The surface that the binder covers on UPF0201 protein ENI50_01985, from Euryarchaeota, is made mostly of helices, with adjoining loops and a little strand. It mixes exposed hydrophobic side chains with amides and charged groups. The binder is a helical miniprotein of 63 residues. All structures and outcomes here are computed, so they are predictions of binding and not measurements.

The target sequence, which may be one domain of the protein, is: MFSMRVKTRVYPTESEEKVKRALKNIFDIEFKMENDYIIGESEKIENLDILKEKLKNQAIRDSARSIFLKNLVEKKLKFNLNKQAAFVGVVNFLEESKLGVIEVEIESDNVMKIVDLIAPSTLQNEHF

The starting binder is: MSEEDEKFLAEVLEILRKRGMSEEVQQIVADRFKSGVVSRNAIRVMAEKVSDKDLKEAWETFN

The two are predicted to dock like this:
Amino acid sequence: MFSMRVKTRVYPTESEEKVKRALKNIFDIEFKMENDYIIGESEKIENLDILKEKLKNQAIRDSARSIFLKNLVEKKLKFNLNKQAAFVGVVNFLEESKLGVIEVEIESDNVMKIVDLIAPSTLQNEHF
Amino acid sequence: MSEEDEKFLAEVLEILRKRGMSEEVQQIVADRFKSGVVSRNAIRVMAEKVSDKDLKEAWETFN
Repeated sequence: MFSMRVKTRVYPTESEEKVKRALKNIFDIEFKMENDYIIGESEKIENLDILKEKLKNQAIRDSARSIFLKNLVEKKLKFNLNKQAAFVGVVNFLEESKLGVIEVEIESDNVMKIVDLIAPSTLQNEHF
Repeated sequence: MSEEDEKFLAEVLEILRKRGMSEEVQQIVADRFKSGVVSRNAIRVMAEKVSDKDLKEAWETFN
């Protein structure tokens, strides 16, 4: 079982179209406007492929892995991304921001396998 | 700002200058760094990889 949910608030000064564009730069899934939020959901693990590639290309896999391991609870992984950075295709992790965040929640029967998939350790001894 | 922050920012601004980025974008990137909510890695990637046009649009969209 795998599921993911991506959610961000659309503030009155922001364009729905451009906020969706920021989300689609990181997650290529269908997004819907619901009240003040744009929400996307998927049960397809391959919809993490863009995130995985960006973590590699930005050379932040070890940093991301550390954040993911700190935010694992049972079968859930939660983390936040900078919406403005996502708009230009850049991954930037946030703990909390009044400027709004992209909230990501992943649930899986084997959530450590998901962490290993998107942020594999670049240190060989940590793979064991 | 600390001395380390000033050195980092100077390096980033030089990257932007060498790419021929506008003065407006150089100021945008400096402001984003000084805000404290954008990591050094993200700032460097923006300076190295993101176009002048895209940085201007992002600033206008989320400012």

At the outset, the binder's fourth helix lies against the target's Lys18, Gln84 and Phe87, and its third helix reaches the target's Gln58, Ile60, Ala85 and Val88. The loop before the third helix forms hydrogen bonds with the target's Asn92. Each mutant is made from the running best, initially this design, and compared with it.

As for M46F/E57A, the binder ends up binding far worse in the prediction. The binder's Met46, in the third helix, had rested on the target's Ala85 and Val88, while its Glu57, in the fourth, formed salt bridges with the target's Lys18 and Arg21 and touched Phe87. A rigid ring may fit poorly where flexible methionine lay, and alanine cannot pair with a charge. The mutant has no reliable docked position, and neither substitution can be singled out.

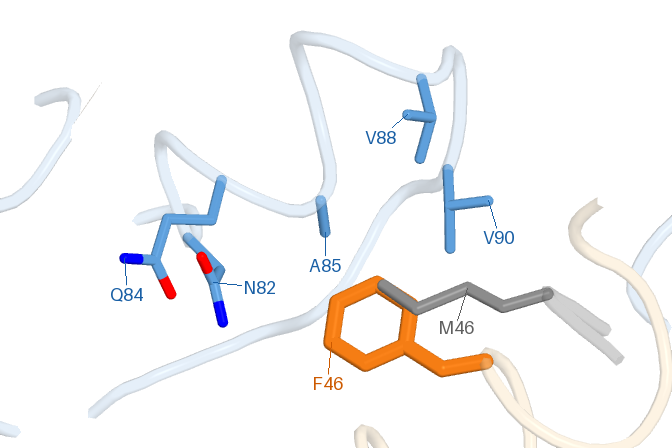
M46F beside the target's Ala85, Val88 and Val90, with the old side chain gray, the new one orange and target residues blue. Dashes in these pictures mark polar contacts in a single prediction; the text goes by what most predictions agree on, which may be fewer bonds.

N41Q/E57I is a large predicted loss for binding. The binder's Asn41, in the third helix, had hydrogen-bonded to the backbone and side chain of the target's Gln58 and leaned on Ile60. Glutamine carries the same amide one carbon farther out, possibly beyond those partners, while isoleucine removes the charge at binder position 57. No trustworthy complex emerges to separate these effects.

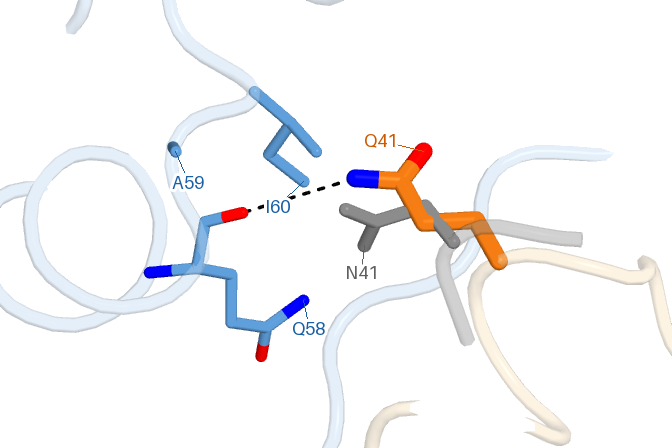
N41Q with the target's Gln58, Ala59 and Ile60.

If F62E were made, binding to the target would probably be severely compromised. The binder's Phe62, near the end of the fourth helix, nestles among the target's Glu14, Lys83, Gln84 and Phe87. The mutant's placement is uncertain, but glutamate presumably gives up the ring's broad nonpolar surface and brings a negative charge close to the target's Glu14.

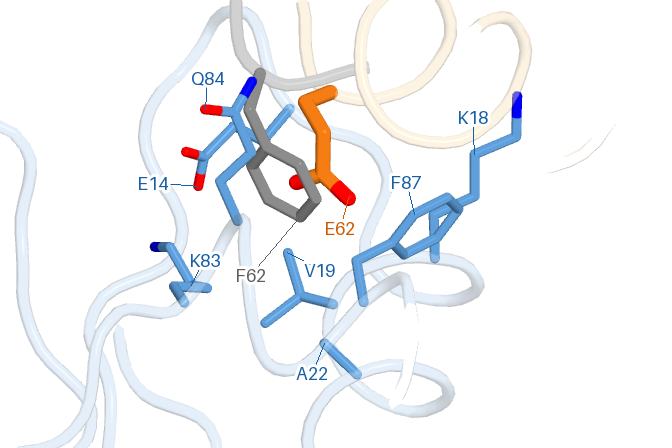
F62E laid onto the earlier design's pose, with the target's Glu14, Lys83, Gln84 and Phe87.

The binder is changed by T61Q. What follows for predicted binding is impairment. Glutamine at this fourth-helix position lies against the target's Lys18 just as threonine did, and the binder's Phe62 even gains contact with the target's Val19. These contacts do not explain the decline.

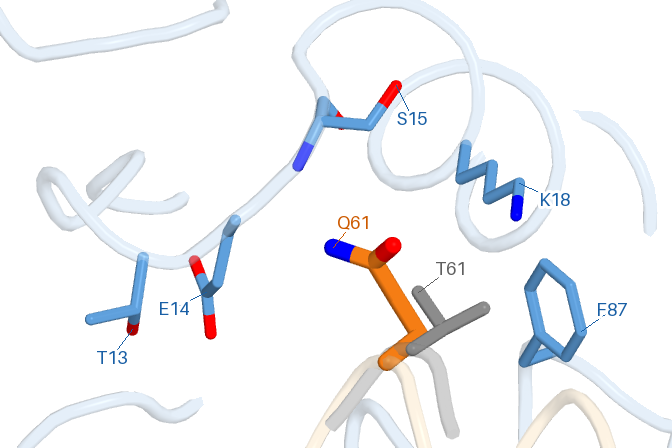
T61Q with the target's Glu14, Lys18 and Phe87.

The sequence containing A42V/F62Y is predicted to bind the target much more loosely. The binder's Ala42, in the third helix, had sat against the target's Asn92, where branched valine would need more room. Tyrosine keeps the ring at binder position 62 but adds a hydroxyl that needs space and a polar partner. Either could be responsible, and no dependable arrangement of the chains is found.

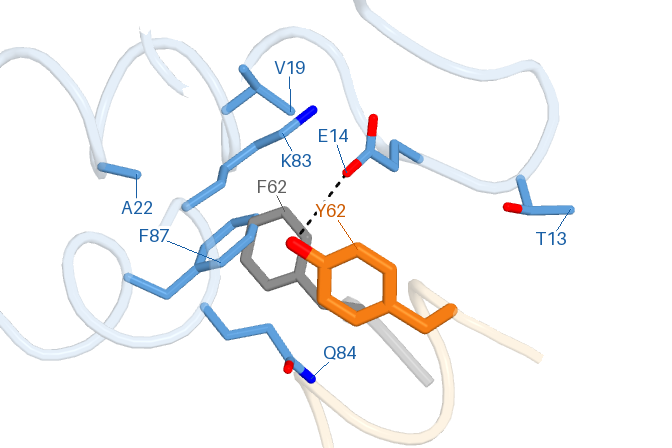
F62Y with the target's Glu14, Lys83, Gln84 and Phe87.

It seems from the prediction that R32F/V50Y, when placed in the running best, is highly unfavorable to binding. The binder's Arg32, in the second helix, had touched the target's Gln84 and formed a hydrogen bond that a phenyl ring cannot make. The binder's Val50, in a loop, had met the target's Val88, and tyrosine may be too bulky there. With no credible docking, both explanations remain conjecture.

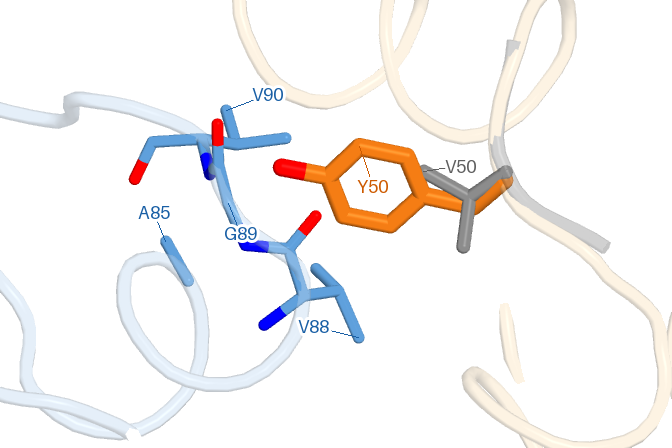
V50Y laid onto the earlier design's pose, with the target's Ala85, Val88 and Val90.

As for D31S/A58M, the binder ends up binding far better in the prediction. Binder position 31, in the second helix, makes no lasting target contact as either residue. In the fourth helix, the binder's Ala58 had touched the target's Phe87 and made a backbone hydrogen bond to Gln84. Methionine lacks that bond but spreads across the target's Gln84, Phe87 and Val88. The binder's Val45 also gains the target's Val90, while its Asn41 loses the bond to the side chain of the target's Gln58.

Filling a largely nonpolar space with a long, adaptable side chain is a plausible explanation, although a contribution from Ser31 cannot be excluded. Both substitutions are carried into the running best.

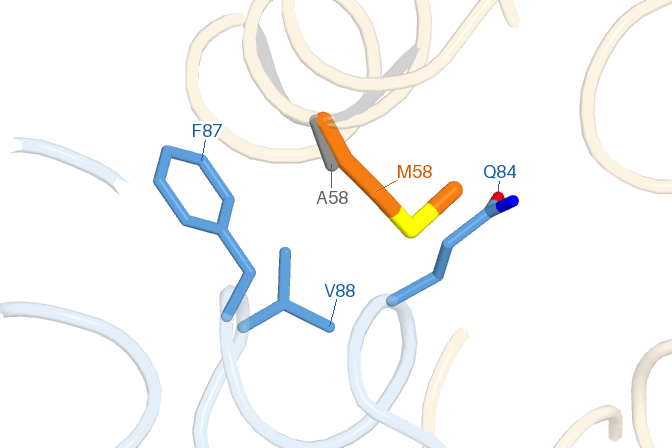
A58M with the target's Gln84, Phe87 and Val88.

R32Y/F62R is a predicted loss for binding. The binder's Arg32 now only grazes the target's Gln84, and tyrosine forms a hydrogen bond there. Arginine at binder position 62, however, trades all of the ring's packing for a backbone hydrogen bond to the same residue. The binder's Met46 leaves the target's Ala85 and Val88, and its Glu57 parts from the target's Lys18. The new polar contacts, including a backbone bond between the binder's Asn63 and the target's Thr13, apparently do not make up for this.

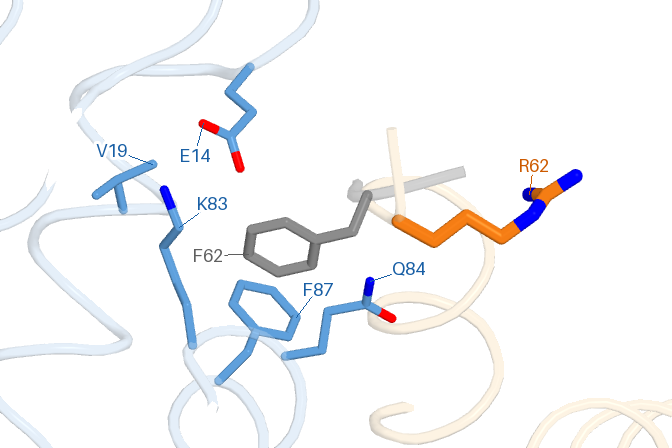
F62R with the target's Glu14, Lys83, Gln84 and Phe87.

If V45T were made, binding would probably be improved. Threonine has nearly the shape of valine and keeps this third-helix position against the target's Gln58 and Val90, while the binder's Asn41 regains its hydrogen bond to the Gln58 side chain. Exchanging a methyl for a hydroxyl may suit a spot bordered by an amide on one side and hydrocarbon on the other. Thr45 joins Ser31 and Met58 in the running best.

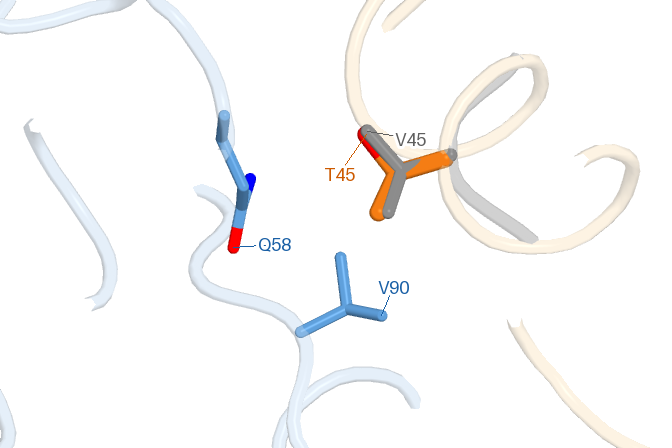
V45T with the target's Gln58 and Val90.

The binder is changed by V37F/L55W. What follows for predicted binding is severe impairment. The binder's Val37, in a loop, by now has a backbone hydrogen bond to the target's Asn82, which phenylalanine keeps while adding contact with Asn82 and Gln84. The binder's Leu55, in the fourth helix, had just brushed the target's Val88, and tryptophan finds no stable partner.

Although the binder's Met46 gains the target's Val90, hydrogen bonds vanish between the binder's Asn41 and the target's Gln58 side chain, and between the binder's Lys49 and the target's Asn57 backbone. The binder's Thr61 also leaves the target's Phe87. The added bulk may shift how the binder sits.

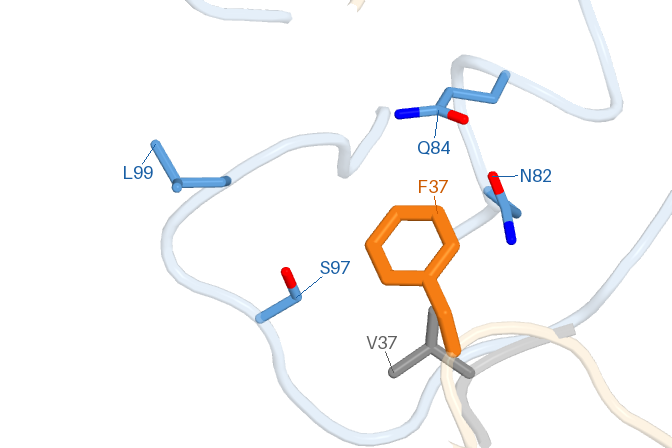
V37F with the target's Asn82 and Gln84.

The sequence containing S39L/E57D is expected to bind the target much more loosely. The binder's Ser39, in the loop before the third helix, had hydrogen-bonded to the target's Asn92 through backbone and side chain, and leucine has no hydroxyl to offer. Aspartate keeps the charge facing the target's Lys18 and Arg21 but shortens its reach. The complex is too uncertain to show which matters.

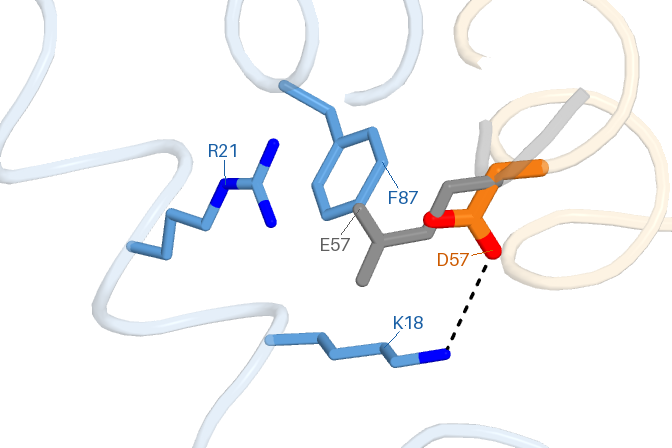
E57D with the target's Lys18, Arg21 and Phe87.

It seems from the prediction that F62M, when placed in the running best, is highly unfavorable to binding. Methionine still touches the target's Lys83, Gln84 and Phe87 but no longer Glu14. The binder's Arg32 gains a hydrogen bond to the target's Gln84, while its Val37 and Lys49 lose theirs to the target's Asn82 and Asn57. Hydrophobicity alone appears insufficient here, and the ring's flat shape may help seat the whole binder.

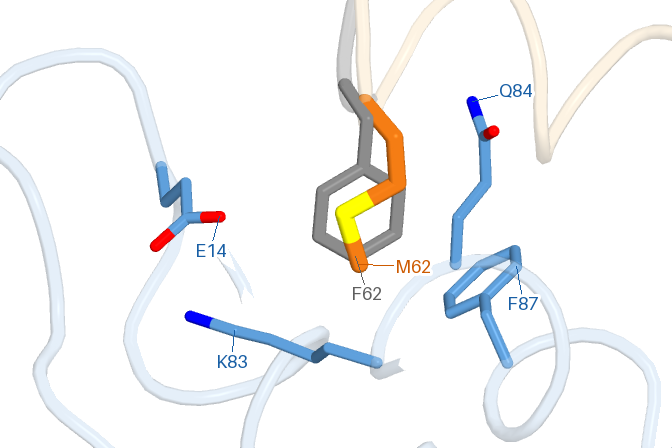
F62M with the target's Glu14, Lys83, Gln84 and Phe87.

As for R32K/E57S, the binder ends up with predicted binding about as good as before. Lysine forms a hydrogen bond to the target's Gln84, and serine retains contact with the target's Phe87 while giving up the salt bridges to Lys18 and Arg21. The backbone bond of the binder's Val37 moves from the target's Asn82 to Asn92, and its Lys49 releases the target's Asn57.

The salt bridges thus seem dispensable in this setting, though the lysine may be compensating. Their loss need not be what hurt the earlier mutants at binder position 57, each of which carried a second substitution. The running best is unchanged.

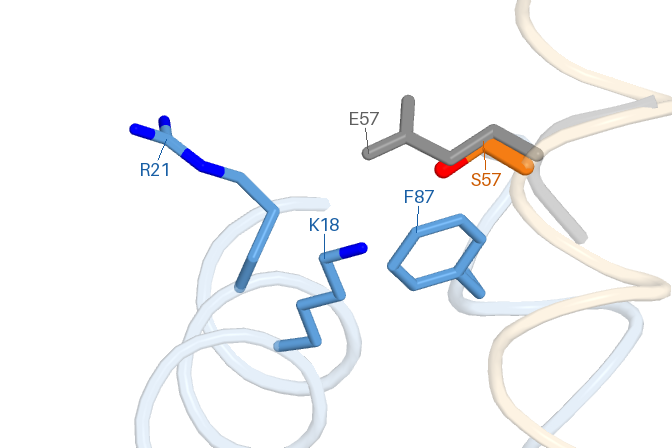
E57S with the target's Lys18, Arg21 and Phe87.

F62Q is a large predicted loss for binding. The ring's contacts with the target's Glu14, Lys83, Gln84 and Phe87 give way to a complex that cannot be placed with assurance. Glutamine is neutral, which suggests that the missing ring, and not charge alone, also underlies the result with glutamate.

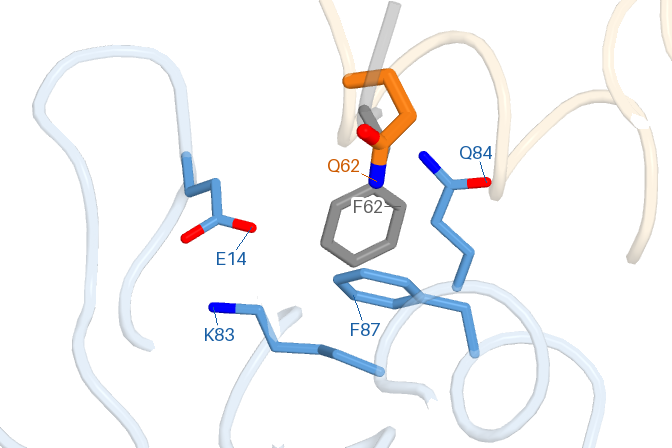
F62Q with the target's Glu14, Lys83, Gln84 and Phe87.

If S39Q were made, binding would probably be severely compromised. Glutamine preserves serine's backbone and side-chain hydrogen bonds to the target's Asn92, but the binder's nearby Asn41 loses all hydrogen bonding to the target's Gln58. The longer side chain may keep its own partner at the cost of displacing the start of the third helix.

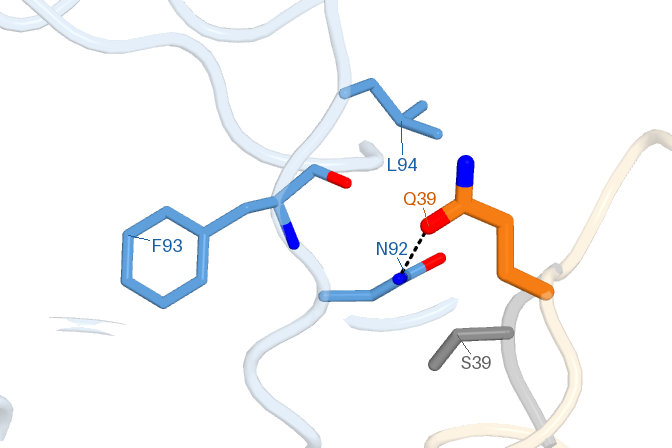
S39Q with the target's Asn92, Phe93 and Leu94.

The binder is changed by S39A/L55S. What follows for predicted binding is severe impairment, with no convincing docked structure. Alanine is small but lacks the hydroxyl that bonded to the target's Asn92. The binder's Leu55 scarcely reached the target's Val88, yet serine there could weaken the binder's own helical packing. The two effects cannot be told apart.

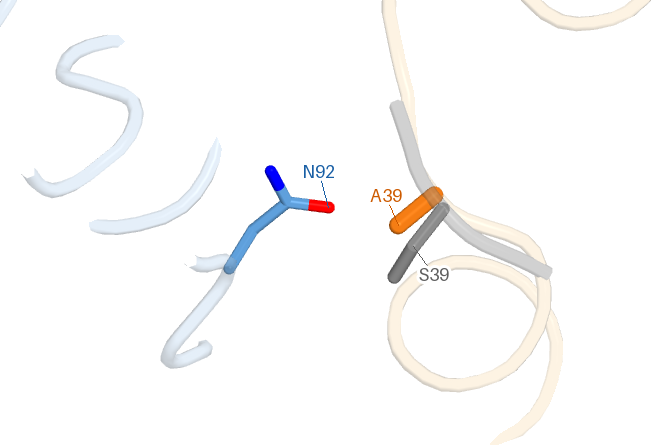
S39A laid onto the earlier design's pose, with the target's Asn92.

The sequence containing F62E, this time made from the running best with Ser31, Thr45 and Met58, is predicted to bind the target much more loosely. Once again no reliable complex forms. The added packing of the binder's Met58 on the target's Gln84 and Phe87 apparently cannot stand in for the ring.

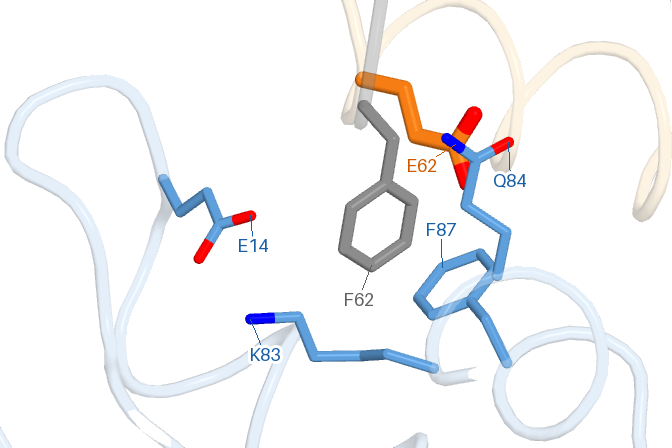
F62E laid onto the earlier design's pose, with the target's Glu14, Lys83, Gln84 and Phe87.

The best design overall is D31S/V45T/A58M, whose interface is confidently modelled and which is predicted to bind far better than the starting binder. Its sequence is: MSEEDEKFLAEVLEILRKRGMSEEVQQIVASRFKSGVVSRNAIRTMAEKVSDKDLKEMWETFN

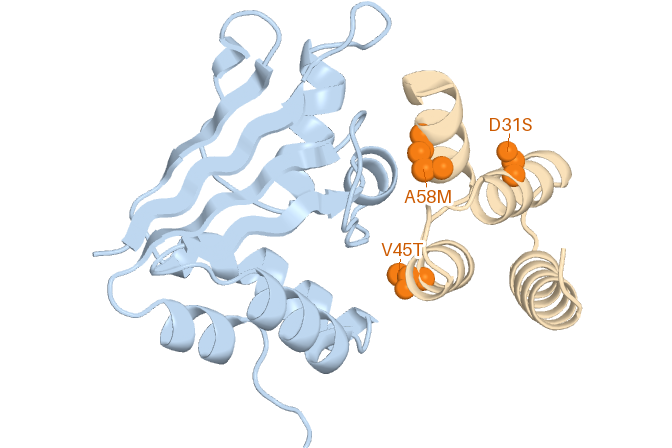
The whole final complex, with the target pale blue, the binder pale orange and the side chains that differ from the start as orange spheres.

The predictions favor a binder that covers the target's Gln84, Phe87 and Val88 with well-fitted nonpolar side chains. Phenylalanine at binder position 62 is the clearest preference, since glutamate, glutamine and methionine each fare far worse on their own. Methionine at 58, introduced together with Ser31, extends this packing, and the binder's Met46 and Val50 continue it over the target's Ala85 and Val88. Threonine is preferred to glutamine at binder position 61.

Toward the target's Gln58 and Asn92, the predictions favor short polar side chains: the binder's Ser39, with both small size and a hydroxyl, Thr45 in place of valine, and probably Asn41. The binder's Glu57 pairs with the target's Lys18 and Arg21, but serine is tolerated there alongside Lys32. The changes to avoid are replacing the ring at binder position 62, lengthening the side chain at 39 and, on the less direct evidence of paired substitutions, adding bulky aromatics at 37, 46, 50 or 55.